Sequence changes in a nanobody designed against a carrier domain-containing protein

The target was a carrier domain-containing protein, with the sequence: MQQRIQEFVIAALAEMNYDTDEVTGDTDLGPAGLDLESLALAELSVQVEDEYGIKFEVEEMESTALMTLDQFTADVARRVAANSAAATAGTAA

The starting nanobody, numbered sequentially along its chain, was: QLQLVESGGGLVQAGGSMRLSCAASRNIDDFIMGWHRQAPGKQRELVAKIDDGRTYYADSVKGRFTISRDNTKNTVYLQMNSLKVEDTAVYYCAAVDLSSFQLYWGQGTQVTVSS

Co-folded model of the target and the binder:
Amino acid sequence: MQQRIQEFVIAALAEMNYDTDEVTGDTDLGPAGLDLESLALAELSVQVEDEYGIKFEVEEMESTALMTLDQFTADVARRVAANSAAATAGTAA
Amino acid sequence: QLQLVESGGGLVQAGGSMRLSCAASRNIDDFIMGWHRQAPGKQRELVAKIDDGRTYYADSVKGRFTISRDNTKNTVYLQMNSLKVEDTAVYYCAAVDLSSFQLYWGQGTQVTVSS
Repeated sequence: MQQRIQEFVIAALAEMNYDTDEVTGDTDLGPAGLDLESLALAELSVQVEDEYGIKFEVEEMESTALMTLDQFTADVARRVAANSAAATAGTAA
Repeated sequence: QLQLVESGGGLVQAGGSMRLSCAASRNIDDFIMGWHRQAPGKQRELVAKIDDGRTYYADSVKGRFTISRDNTKNTVYLQMNSLKVEDTAVYYCAAVDLSSFQLYWGQGTQVTVSS
């Protein structure tokens, strides 16, 4: 799950014209690494929301600028897992 | 809920040193900890961060500032050496909880560097 999310995010960053040749899970998304601009962070959020059916609040994107790719994709994976658990609970009930 | 309280700010002459502290209200082992600053008329900027021993420094402070943490005291430090007038700002402690990805800010502490 997280590995596929990471591949999706890297592809999205490449579409936004970020240099992804050296990107790894340890690469920082903010000033310590890729230094994503606010517009790029917003576009990334929309693409992740659309692909995985999750939703980010504005304040949640501020924390992304302090995260590595691994940390961000772990957050996405946790949100996807929570959605699946909620859907299963609703069906079972 | 995490509370962050900065201390150690004040007035210092250029070329001097100062150490800021950020005391957290609970264990910070699973947090990204960082220092930001906001100078008058400027946007808040990341100065330094520490994540499980990995550190980052803004180019403007590299070699002069050192971030460190003492998990036994739930405290993060910013050692500032060779201070310059342009380092004058309000310094904010920030934390990201890696379990919930919530972002927390301290109240800020003023650092003033006089020539």

All structures and effects described here were computed from models of the binding interface rather than measured.

Round 1 introduced I32V, D51L, R54Y and L98G into the nanobody and was predicted to diminish binding sharply. Binder I32 and L98 had rested against target M67 and Q71, respectively, while D51 hydrogen-bonded to target Q71 and R54 formed a salt bridge with target D26. The variant could not be placed reliably, perhaps because polar pairing and nonpolar bulk were removed together. The starting design remained the incumbent.

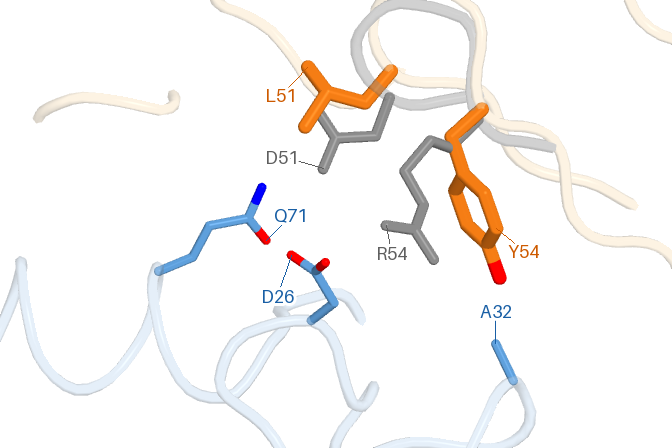
R54Y and D51L laid onto the earlier pose near target D26, A32 and Q71, with old side chains gray, new ones orange and target residues blue. Only one of the repeated predictions is pictured each time, with dashes for its possible hydrogen bonds; the text follows the consensus of the predictions, so the two can differ.

In round 2, the single CDR2 change D51N was predicted to boost binding. Both aspartate and asparagine hydrogen-bonded to target Q71, so the contacts alone did not explain the gain. A neutral amide may have suited this acidic target better than a carboxylate of similar shape. N51 was carried forward.

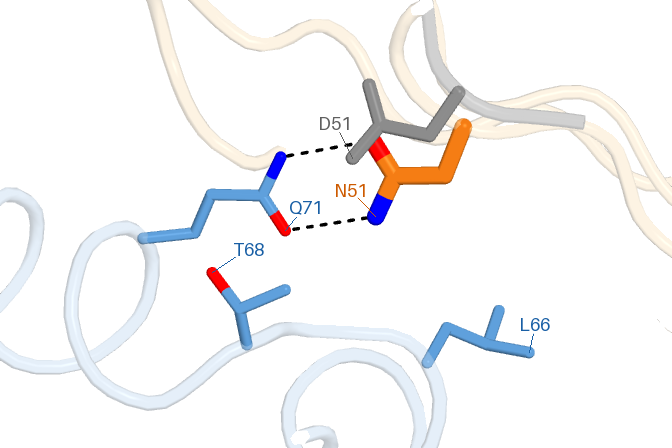
D51N beside target L66, T68 and Q71.

Round 3 paired S100W with L103F in CDR3, which was predicted to diminish binding greatly. The backbone of binder S100 had hydrogen-bonded to target R78, and binder L103 had lain against target E62 and S63. No dependable pose emerged, possibly because one or both aromatic rings were hard to accommodate, and the pair was dropped.

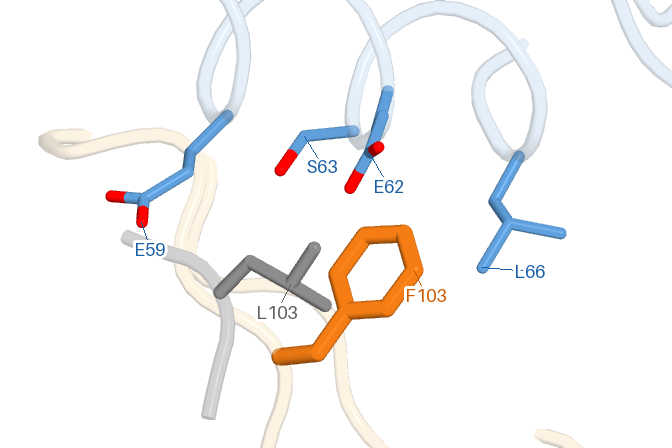
L103F with target E59, E62, S63 and L66.

Round 4 combined I32V, L98D, S99T and S100T, and predicted binding diminished steeply. The changes shortened the binder side chain on target M67, put a charge where leucine had met target Q71, and added branching to two serines near target R78. Lost nonpolar packing was a plausible cause, but the variant's position was too uncertain to tell. The incumbent stood.

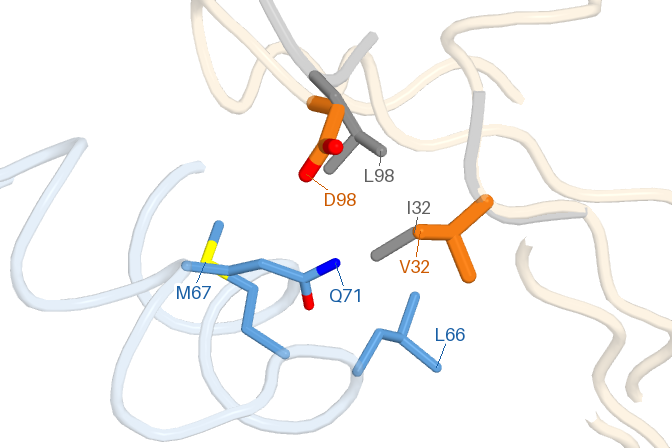
I32V and L98D laid onto the earlier pose, with target L66, M67 and Q71.

F101L, tested alone in round 5, was predicted to diminish binding. The CDR3 phenylalanine had spanned target M67, Q71, A74, D75 and R78. Leucine kept M67 and D75 but otherwise met target E60 and S63, with a backbone hydrogen bond to S63. Elsewhere, binder R44 lost its salt bridge to target E62, binder L103 left S63, and the backbone bond to target R78 passed from binder S100 to L98. This rearrangement apparently cost more than it returned, and F101 was retained.

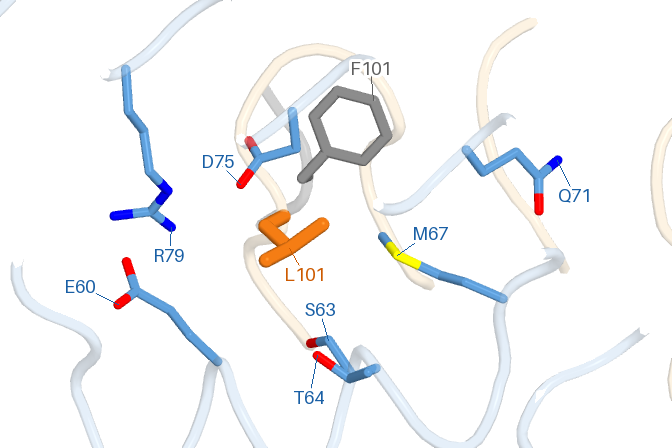
F101L among target E60, S63, T64, M67, Q71, D75 and R79.

Round 6 made the CDR2 change Y56E, which was predicted to diminish binding severely. The tyrosine had covered P31 and A32 in a target loop, whereas glutamate left the complex without a reliable arrangement. A carboxylate probably made a poor substitute for a ring on this nonpolar patch, especially near target D28. The change was discarded.

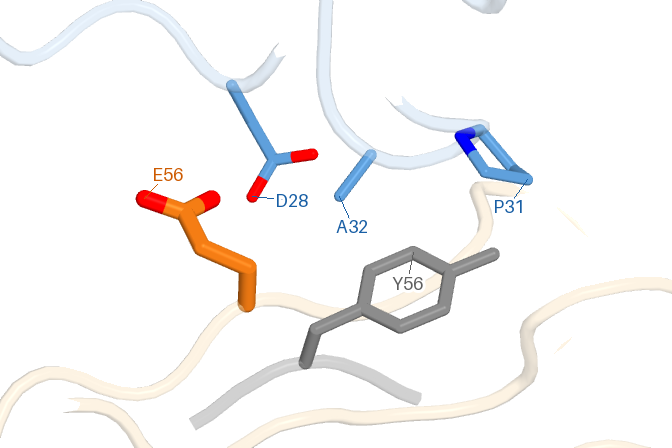
Y56E beside target D28, P31 and A32.

In round 7, N51A, S99D, S100T and Q102P together were predicted to diminish binding markedly. Alanine could not reproduce the side-chain hydrogen bond from binder N51 to target Q71. Binder Q102 had no stable partner, but proline there may have distorted CDR3. Without a trustworthy pose these effects could not be separated, and the set was rejected.

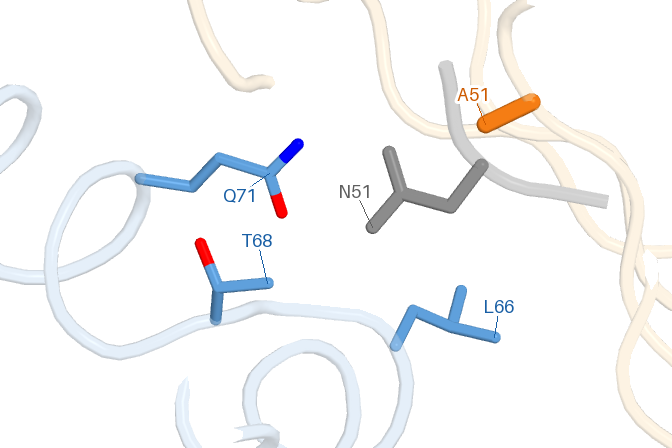
N51A near target L66, T68 and Q71.

Round 8 joined S100T with F101G and was predicted to boost binding. Glycine gave up the ring's broad packing and made a backbone hydrogen bond to target S63. Binder T100 only grazed target D75, R78 and R79, binder S99 took over the backbone bond to R78, and binder L103 lost its packing on S63. Glycine may have let the loop settle more comfortably, although neither change was isolated. Both entered the incumbent.

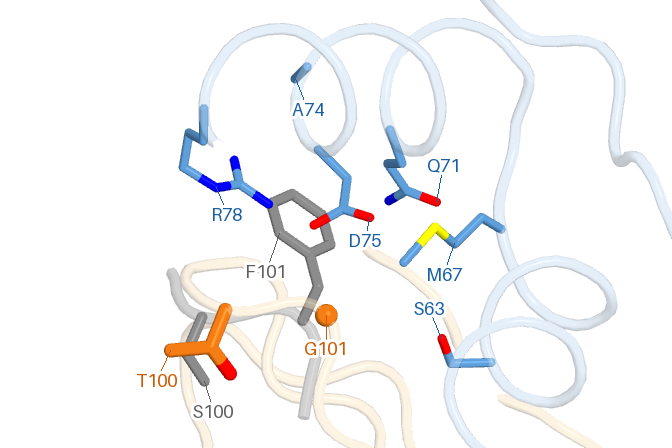
F101G and S100T with target S63, M67, Q71, A74, D75 and R78.

Round 9 brought D30N, F31D, S99D and Q102K, a set predicted to boost binding. CDR1 positions 30 and 31 had no lasting target contact before or after. Binder D99 merely brushed target R78, where serine had made a backbone hydrogen bond, and binder K102 lightly touched target E60. Meanwhile, binder K49 and R54 gained packing against target L66 and D26, respectively. Complementary charges at the rim or closer seating of CDR2 may have helped, and all four changes were kept.

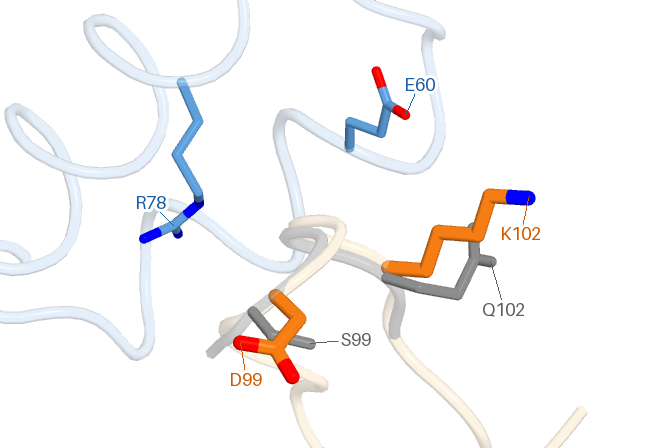
S99D and Q102K near target E60 and R78.

R54W and G101N, in round 10, were predicted to diminish binding. Tryptophan surrendered the salt bridge and packing with target D26 and found no steady replacement. Asparagine added packing on target E60, M67 and D75 and hydrogen bonds to S63 and D75, but binder T100 lost a backbone bond to target R79. The losses seemingly outweighed the additions, and neither change was adopted.

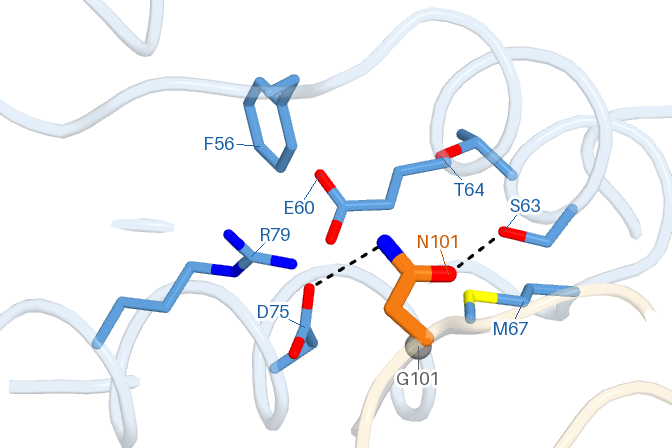
G101N among target F56, E60, S63, T64, M67, D75 and R79.

Round 11 tested G101L alone, and it was predicted to diminish binding strongly. Leucine preserved the backbone bond to target S63 and added packing on target F56, E60, M67 and D75, so the contacts did not account for the decline. Because leucine had also fared worse than phenylalanine, its branched shape or its effect on the loop was a likelier cause than size alone. G101 stayed.

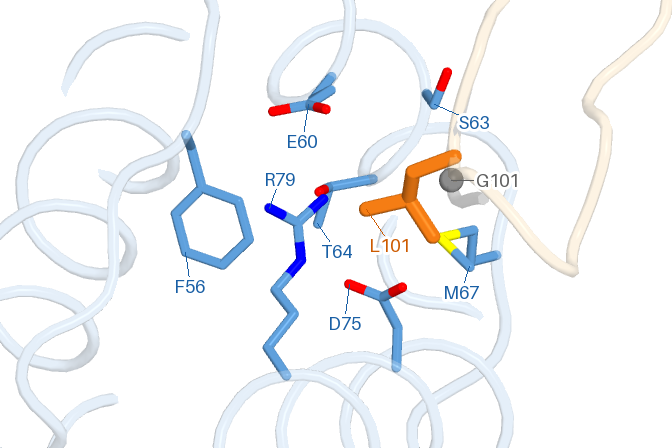
G101L among target F56, E60, S63, T64, M67, D75 and R79.

With D29I, D31F, G53D and K102P in round 12, predicted binding diminished greatly. Of the replaced binder residues, only K102 had reached the target, and only faintly at E60, yet the variant had no well-defined pose. Indirect effects were plausible, such as proline constraining CDR3 or the loss of glycine straining CDR2. The incumbent was unchanged.

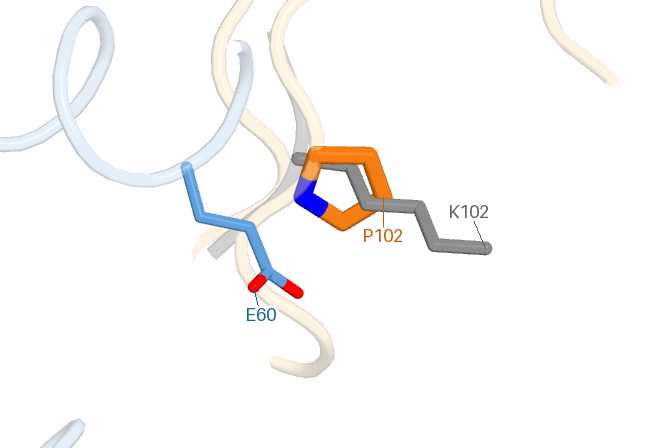
K102P beside target E60.

Round 13 applied V96K and D99L, which were predicted to diminish binding sharply. Binder V96 had nestled against target S63 and L66, while D99 had skimmed target R78. The variant could not be positioned with confidence, and a long, charged lysine may have fitted poorly into the site that valine had filled. Both changes were set aside.

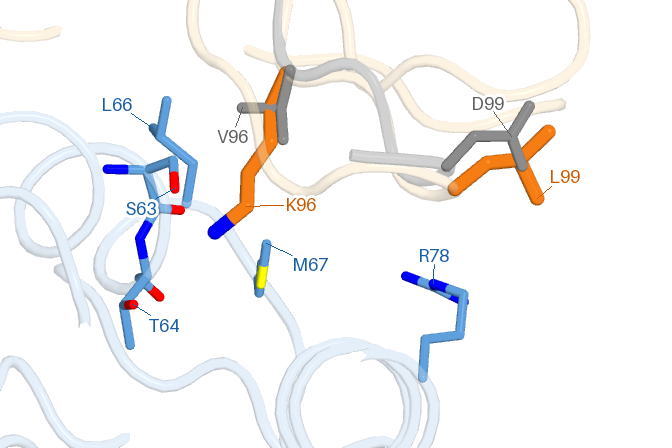
V96K and D99L laid onto the earlier pose, with target S63, T64, L66, M67 and R78.

In round 14, K49M and R54H were predicted to diminish binding substantially. Binder K49 had formed a salt bridge with target D28, hydrogen-bonded to the backbone of target L66 and packed against that residue, whereas methionine scarcely reached either. Histidine still lay against target D26 but lacked arginine's salt bridge. The result suggested that these acidic loop residues needed positively charged partners, and K49 and R54 were retained.

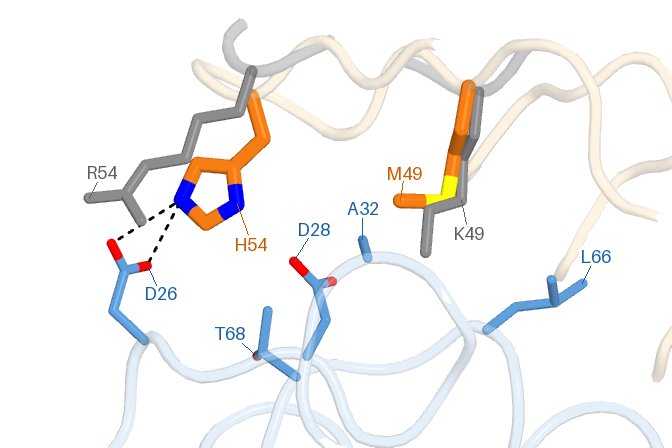
K49M and R54H with target D26, D28, A32, L66 and T68.

Round 15 combined Y56A and L98G and was predicted to diminish binding heavily. The changes removed the binder's ring from target P31 and A32 and its leucine side chain from target M67 and Q71. L98 had also made a backbone bond to target R78. Stripping both packing sites probably explained why no reliable complex was found, and the incumbent held.

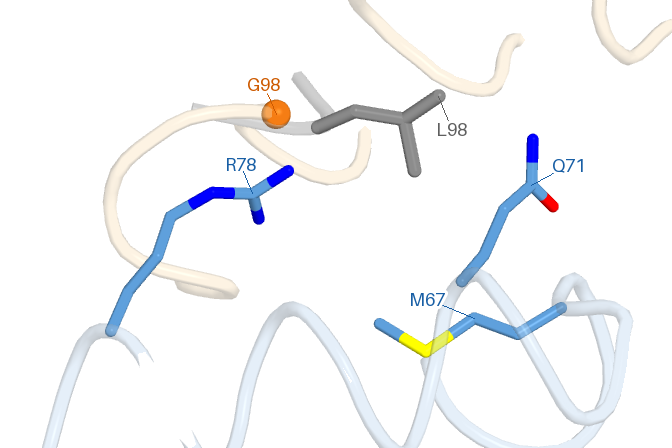
L98G near target M67, Q71 and R78.

K49V, N51I, V96I and L103H followed in round 16 and were predicted to diminish binding by a wide margin. The nanobody adopted a different pose, with V49 on target L39 and A42, I51 on target A42 and V46, I96 on target L39 and A40, and H103 just reaching target E37 and A40. Losing the polar links to target D28, L66 and Q71 may have released it from the original site. None of the changes was kept.

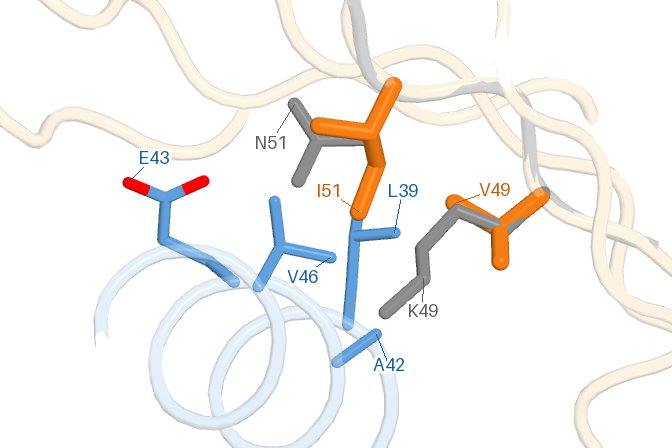
K49V and N51I with target L39, A42, E43 and V46, the earlier binder laid onto the variant's pose.

Round 17 tested Y56R, which was predicted to diminish binding markedly. Arginine gained a salt bridge to target D28 and still met A32, but no longer covered P31. Binder L46 and K49 also lost their packing on target L66, as did binder R54 on target D26. Together with Y56E, this suggested that a flat ring suited the site better than either charge, and tyrosine remained.

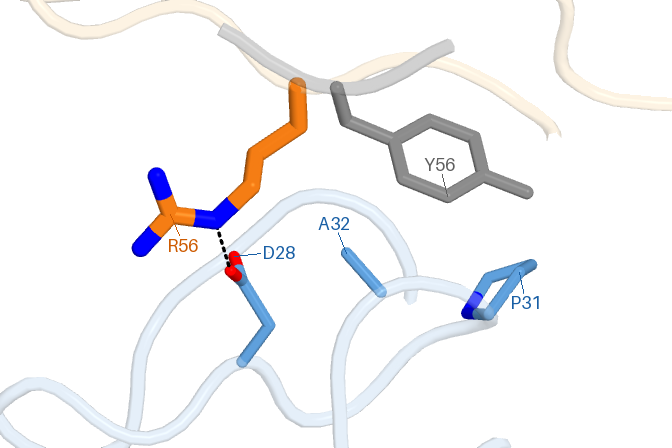
Y56R beside target D28, P31 and A32.

Round 18 introduced K49R, N51V, D99Y and T100Y, and predicted binding diminished severely. Arginine kept the charge facing target D28 but altered its geometry, valine could not hydrogen-bond through its side chain to target Q71, and the tyrosines added bulk near target R78 and R79. No credible pose was available to distinguish these possible causes, and the set was dropped.

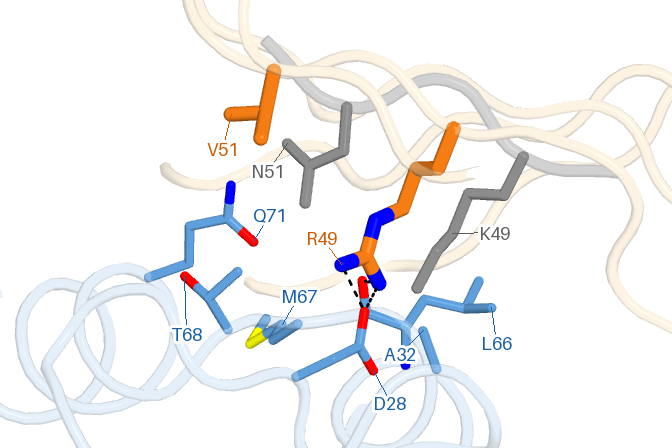
K49R and N51V with target D28, A32, L66, M67, T68 and Q71.

The best design overall was the incumbent from round 9, carrying D30N, F31D, D51N, S99D, S100T, F101G and Q102K. Together these changes were predicted to boost binding greatly over the start, with moderate confidence in the modelled interface.

Its sequence was: QLQLVESGGGLVQAGGSMRLSCAASRNIDNDIMGWHRQAPGKQRELVAKINDGRTYYADSVKGRFTISRDNTKNTVYLQMNSLKVEDTAVYYCAAVDLDTGKLYWGQGTQVTVSS

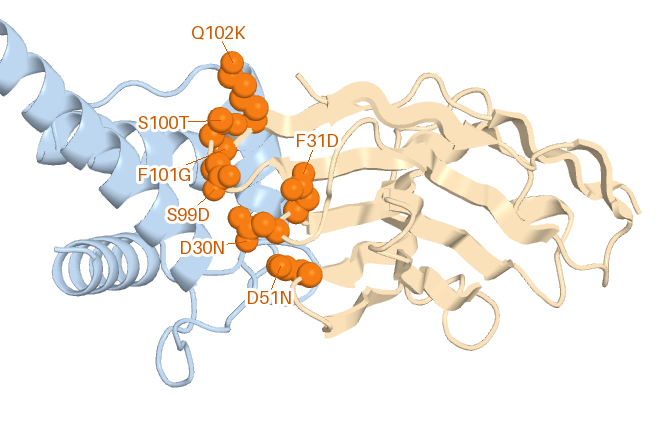
The whole final complex, with the target pale blue, the binder pale orange and side chains that differ from the start as orange spheres.

Overall, the predictions favored a binder with positive side chains at K49 and R54 facing target D28 and D26, a neutral amide at N51 for target Q71, and an aromatic ring at Y56 over target P31 and A32. They favored aliphatic residues at binder I32, L46, V96, L98 and L103 around the target surface formed by E62, S63, L66, M67 and Q71. In CDR3, they preferred compact T100 and G101, with backbone hydrogen bonds to target R79 and S63, while D99 and K102 at the rim were supported only as part of a group. The clearest things to avoid were glutamate or arginine at binder position 56 and leucine at 101. Combinations that removed the CDR2 salt bridges, trimmed or charged the aliphatic contacts, or placed proline at 102 were also disfavored, and added contacts alone did not ensure stronger predicted binding.